# Design review: a nanobody against the addiction module toxin RelE

Target, RelE from Hyphomicrobiales: MPRLVLSRQAARFLEALPTKQARQIAEKIAALAENPDAPASEPLRGYAPMRRLKAGEFRIVFVVEQDVLEIRLIGKRNDDEIYKALARALRK

Starting nanobody: QVQLQESGGGLVQPGGSLRLSCAASGDISRIFYVGWYRQSPGKQRELVATIFMGGTTNHVYSVKGRFTISRENAKNAWYLQMNSLKPEDTGVYYCHALTLSARESWGQGTQVTVSS

The site is largely helical, with strand residues Leu4 and Leu6 and loop residues such as Met1 alongside. It combines nonpolar surface, including RelE Leu14, Ala26, Ile29 and Ala30, with the charges of RelE Glu15, Arg23, Glu27 and Glu34. Numbering is sequential along each chain and follows no antibody scheme. Below, residues belong to the nanobody unless marked as RelE's or the target's.

At the start, CDR1 places Phe32 on the nonpolar surface, while Arg30 hydrogen-bonds to RelE Thr19 and nearby backbone. CDR2 lies along the target from Ala22 to Glu34, and CDR3 leucines meet target leucines. In the framework, Leu47 and Val60 rest on RelE Met1, and Lys64 forms a salt bridge with RelE Glu34.

All structures and outcomes here are computer predictions from a model of the interface, and none is measured.

## p.Arg30Pro, p.Phe52Leu and p.Leu100Asn

This variant is predicted to be strongly deleterious, and it cannot be placed reliably on RelE. Proline cannot supply Arg30's hydrogen bonds, leucine shrinks the side chain against RelE Leu4 and Ala30, and asparagine puts a polar group where Leu100 meets RelE Leu14. Any of these could contribute.

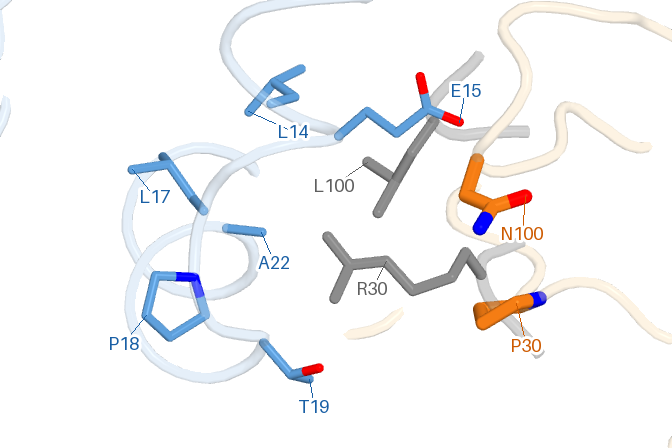
p.Leu100Asn and p.Arg30Pro overlaid on the earlier pose near RelE Leu14, Glu15 and Thr19, with old side chains gray, new ones orange and target residues blue. The close-ups each come from a single predicted structure, whose polar contacts are dashed; the text counts only contacts that most of the models share.

## p.Phe52Tyr and p.Gly54Ser

The pair is predicted to be beneficial and becomes the current lead. Tyr52 keeps the contact with RelE Ala30 but gives up Leu4. Where Gly54 only grazes the helix, Ser54 sits against RelE Arg23, Ala26 and Glu27. That closer fit may outweigh the lost hydrogen bonds from Gly55 and Thr56 to RelE Glu27, though neither edit is tested alone.

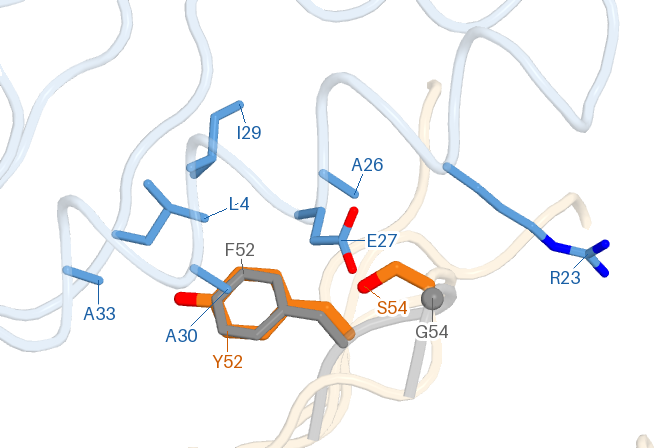
p.Phe52Tyr and p.Gly54Ser with RelE Leu4, Arg23, Ala26, Glu27 and Ala30.

## p.Arg30His and p.Phe32Ile

A strongly deleterious effect is predicted, with no dependable binding geometry. Histidine is shorter than arginine and may not reach RelE Thr19 or the backbone of Leu14 and Glu15. Isoleucine branches close to the main chain, which could fit poorly in the nonpolar patch under Phe32.

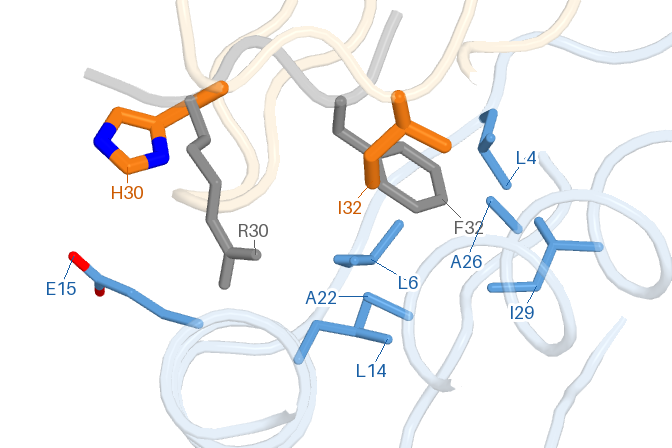
p.Phe32Ile and p.Arg30His with RelE Leu4, Leu14, Glu15 and Ala26.

## p.Thr50Gly, p.Asn58Arg and p.Leu98Phe

Together these are predicted to be highly deleterious, and the complex is uncertain. In the current lead, Asn58 touches RelE Met1 and Glu34 and hydrogen-bonds to the target's Ala30 backbone. Leu98 meets RelE Leu6, and Thr50 hardly reaches RelE Met1. The larger replacements may crowd the interface, while glycine may loosen CDR2.

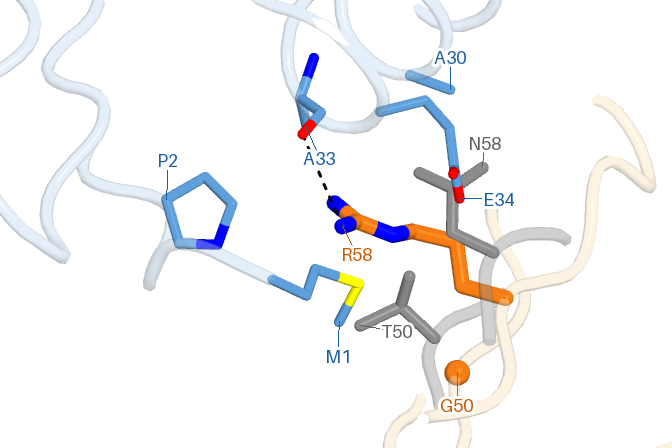
p.Asn58Arg and p.Thr50Gly near RelE Met1, Ala30 and Glu34.

## p.Ser54Asp and p.Thr56His

The prediction is strongly deleterious. Both positions keep their target neighbors and Leu98 gains RelE Leu4, but Lys64 loses its salt bridge. Asp54 also brings a negative charge beside RelE Glu27, so repulsion is a plausible cost, although the bulkier His56 on RelE Ala30 may share the blame.

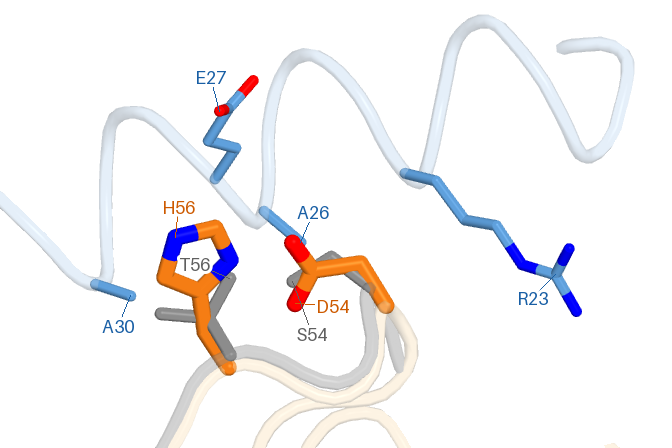
p.Ser54Asp and p.Thr56His with RelE Arg23, Ala26, Glu27 and Ala30.

## p.Tyr33Met and p.Glu104Trp

These edits are predicted to be deleterious. Tyr33 lies against RelE Leu4, which the flexible Met33 only brushes. Position 104 has no lasting target contact in either form, so the lost ring packing is the more visible explanation.

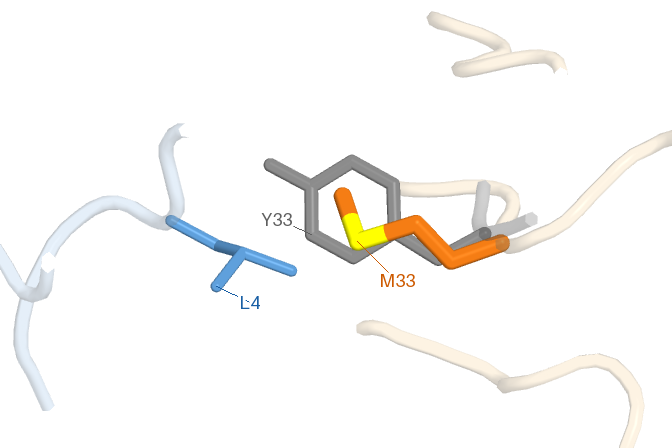
p.Tyr33Met beside RelE Leu4.

## p.His59Ser and p.Ser101Gly

Predicted to be beneficial, both edits carry forward into the current lead. Position 59 stays at the fringe of RelE Met1 and Glu34, and Gly101 skims RelE Glu15 as well as the Ala11 that serine brushes. Asn58 loses its packing against RelE Glu34. These contacts do not explain the gain.

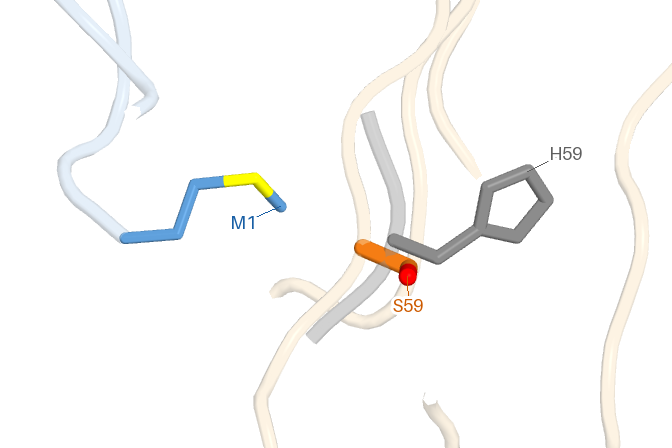
p.His59Ser near RelE Met1.

## p.Phe32Leu and p.Ala102Gly

This combination is predicted to be neutral, so the current lead stands. Phe32 contacts RelE Leu4, Leu14, Ala26 and Ile29, whereas Leu32 meets RelE Leu6 and Ala26. Gly102 largely surrenders alanine's contact with RelE Leu6, and Arg30 gains a hydrogen bond to the target's Leu14 backbone. The ring at position 32 appears dispensable.

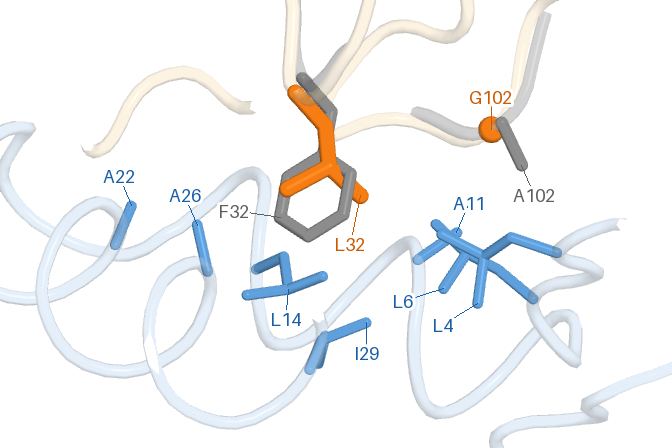
p.Phe32Leu and p.Ala102Gly with RelE Leu4, Leu6, Leu14 and Ala26.

## p.Ile31Phe, p.Phe32Leu and p.Ser59His

The variant is predicted to be beneficial and takes over as the current lead. Position 31 makes no steady target contact before or after, Leu32 retains only RelE Ala26, and the restored His59 grazes RelE Met1. Leu98 also loses RelE Leu6. The contacts leave the benefit unexplained, though an effect on CDR1 shape is possible.

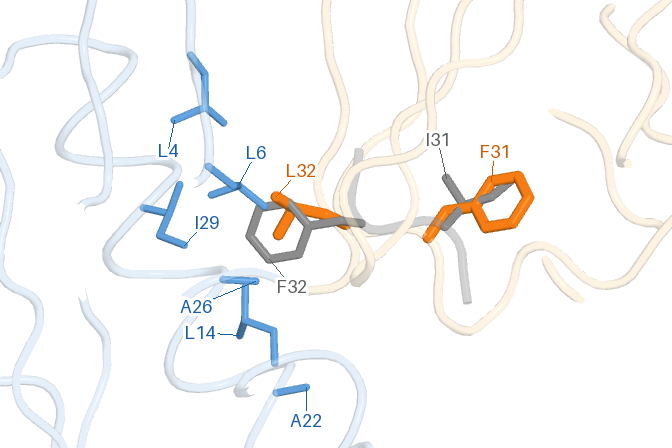
p.Phe32Leu and p.Ile31Phe with RelE Leu4, Leu14, Ala26 and Ile29.

## p.Arg30Asp and p.Gly101Lys

Here the predicted effect is severely deleterious. Arg30's hydrogen bonds to RelE Thr19 and the Glu15 and Leu17 backbone disappear, and Asp30 merely skims RelE Arg23. Lys101 reaches RelE Glu15 and bonds to the Leu17 backbone, but the nanobody shifts and Ser54 loses RelE Ala26 and Glu27. A donor from CDR3 apparently cannot make up for these losses.

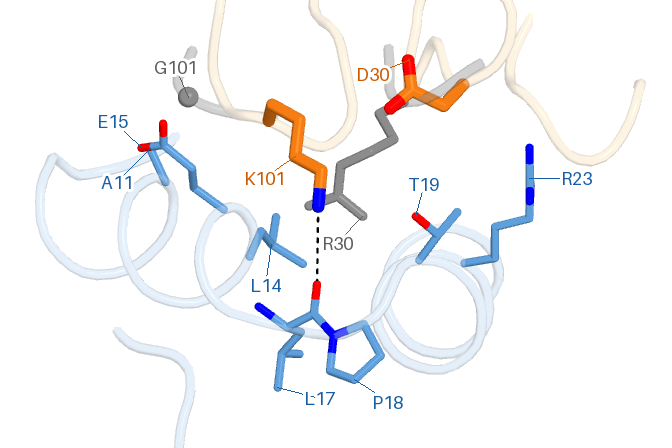
p.Arg30Asp and p.Gly101Lys with RelE Glu15, Leu17, Thr19 and Arg23.

## p.Ser54Arg, p.Thr56Ser and p.Gly101Tyr

This set is predicted to be strongly deleterious and yields no trustworthy complex. Arginine may be too large for Ser54's place against RelE Ala26 and Glu27, as may tyrosine near RelE Ala11 and Glu15. Ser56 also removes a methyl group from a residue resting on RelE Ala30.

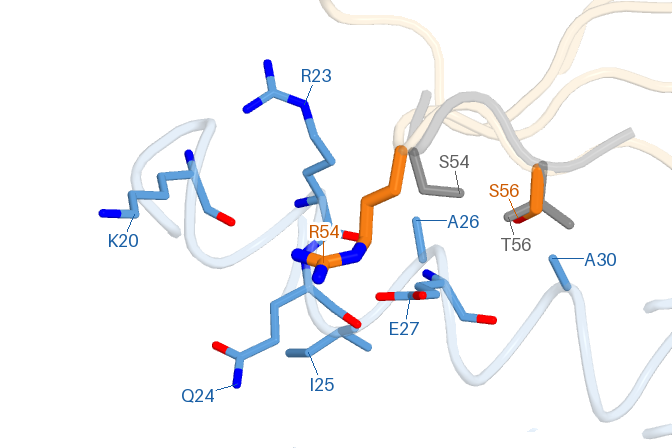
p.Ser54Arg and p.Thr56Ser overlaid on the earlier pose near RelE Ala26, Glu27 and Ala30.

## p.Leu32Ile, p.Asn58Tyr and p.Ala102Val

The edits are predicted to be highly deleterious, leaving the nanobody's placement unresolved. Tyrosine probably cannot reproduce Asn58's hydrogen bond to the RelE Ala30 backbone. Isoleucine and valine add branching near the main chain, which may disturb packing against RelE Ala26 and Leu6, respectively.

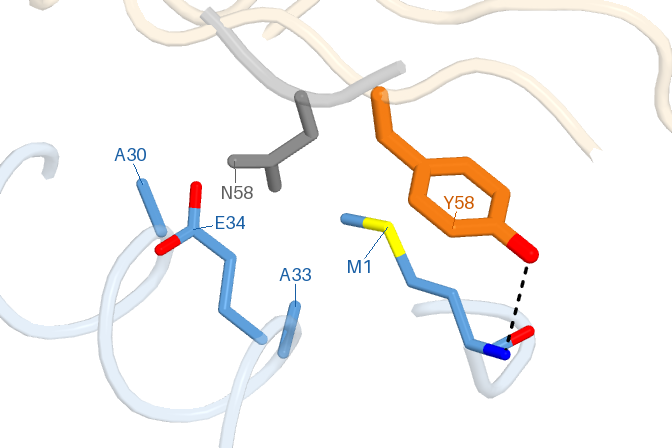
p.Asn58Tyr with RelE Met1, Ala30, Ala33 and Glu34.

## p.Arg30Tyr and p.Ser54Asp

A large deleterious effect is predicted, without a reliable structure to interpret. Tyrosine lacks the spread of donors that arginine offers the target around Thr19, and Asp54 again risks repulsion from RelE Glu27.

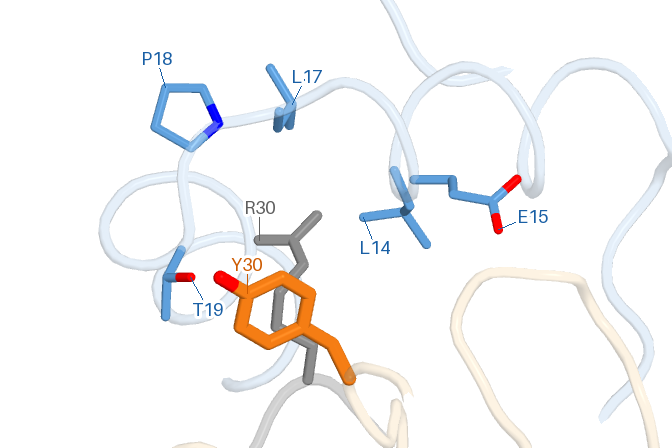
p.Arg30Tyr overlaid on the earlier pose near RelE Glu15, Leu17 and Thr19.

## p.Leu32Tyr and p.His59Asn

This variant is predicted to be strongly deleterious. Tyr32 extends beyond RelE Ala26 to Leu4, Leu14 and Ile29, much as phenylalanine does, but may bury a hydroxyl in nonpolar surroundings. Asn59 loses histidine's light touch on RelE Met1, and neighboring Asn58 loses its hydrogen bond to the target backbone. Either edit could outweigh the added packing.

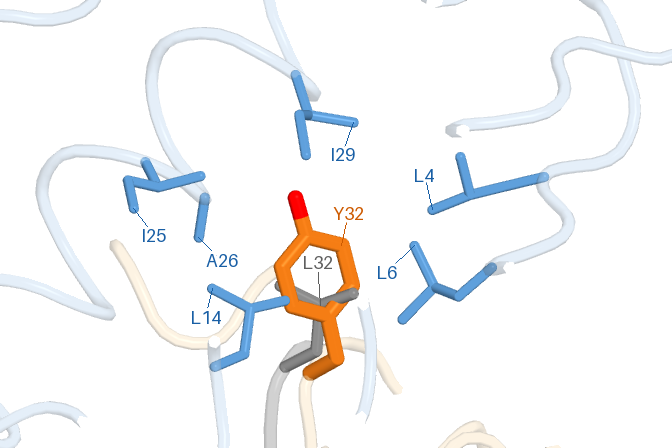
p.Leu32Tyr among RelE Leu4, Leu14, Ala26 and Ile29.

## p.Asn58Thr and p.Ala102Val

The pair is predicted to be deleterious. Thr58 keeps RelE Met1 but loses Glu34 and the Ala30 backbone bond. Val102 adds RelE Ala11 to its Leu6 contact, while Ser54 loses RelE Ala26. The missing amide at position 58 is a plausible cause, though it is not isolated.

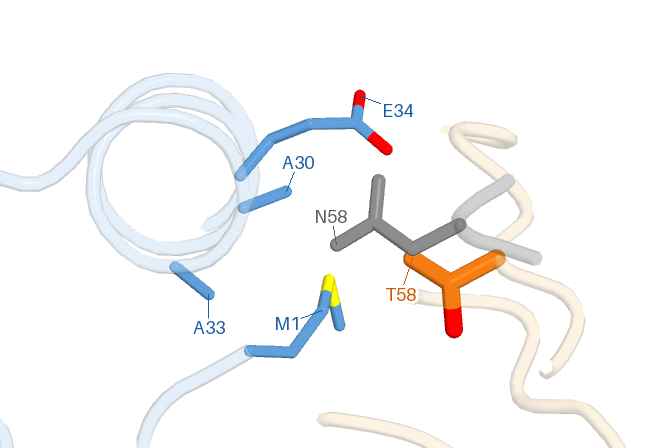
p.Asn58Thr with RelE Met1, Ala30 and Glu34.

## p.Arg30Lys and p.Tyr52Pro

These edits are predicted to be severely deleterious, and no convincing complex emerges. Lysine keeps Arg30's charge but lacks the branched head group suited to bridging RelE Glu15, Leu17 and Thr19. Proline removes the ring from RelE Ala30 and may distort CDR2, so lysine alone cannot be judged.

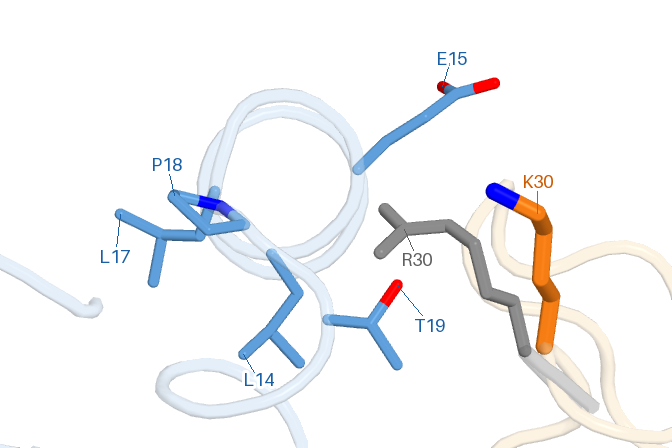
p.Arg30Lys near RelE Glu15, Leu17 and Thr19.

## The final design: p.Ile31Phe, p.Phe32Leu, p.Phe52Tyr, p.Gly54Ser and p.Ser101Gly

The best design overall: QVQLQESGGGLVQPGGSLRLSCAASGDISRFLYVGWYRQSPGKQRELVATIYMSGTTNHVYSVKGRFTISRENAKNAWYLQMNSLKPEDTGVYYCHALTLGARESWGQGTQVTVSS

It is predicted to bind far better than the start, and its interface is modelled with confidence. Position 59 is histidine again. In CDR3, Leu100 lies against RelE Leu14, Glu15 and Ala22, Ala102 meets RelE Leu6, and Arg103 forms a salt bridge with RelE Glu15.

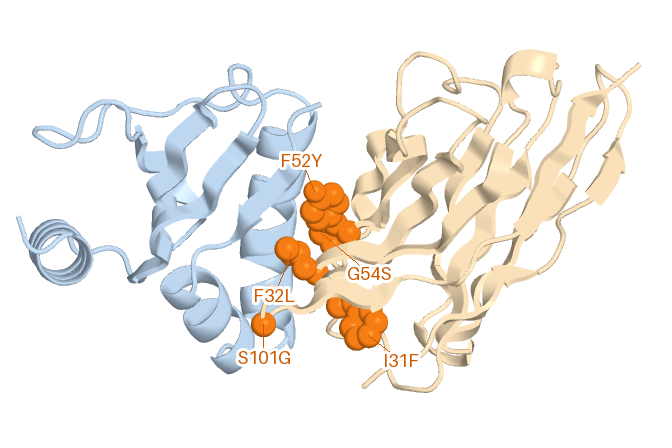
The final complex, with RelE pale blue, the nanobody pale orange and side chains that differ from the start as orange spheres.

## What RelE wants from a binder

The predictions favor hydrogen bonds to the target backbone on either side of a nonpolar center: Arg30 at RelE Glu15 and Leu17, and Asn58 at RelE Ala30. Every variant replacing either fares worse, although always alongside other edits, so single-position preferences remain inferences.

In between, they favor leucine or phenylalanine at 32, aromatic rings at 33 and 52, and Met53, a small neutral Ser54 and Thr56 along the helix. Leu100 covers RelE Leu14 with a small neighbor at 101, while Lys64 and Arg103 pair with target glutamates.

They argue against acidic or bulky residues at 54, large ones at 101, isoleucine or tyrosine at 32, and proline at 30 or 52. Extra contact alone is a poor guide to predicted binding here, so check first that the hydrogen bonds from Arg30 and Asn58 survive.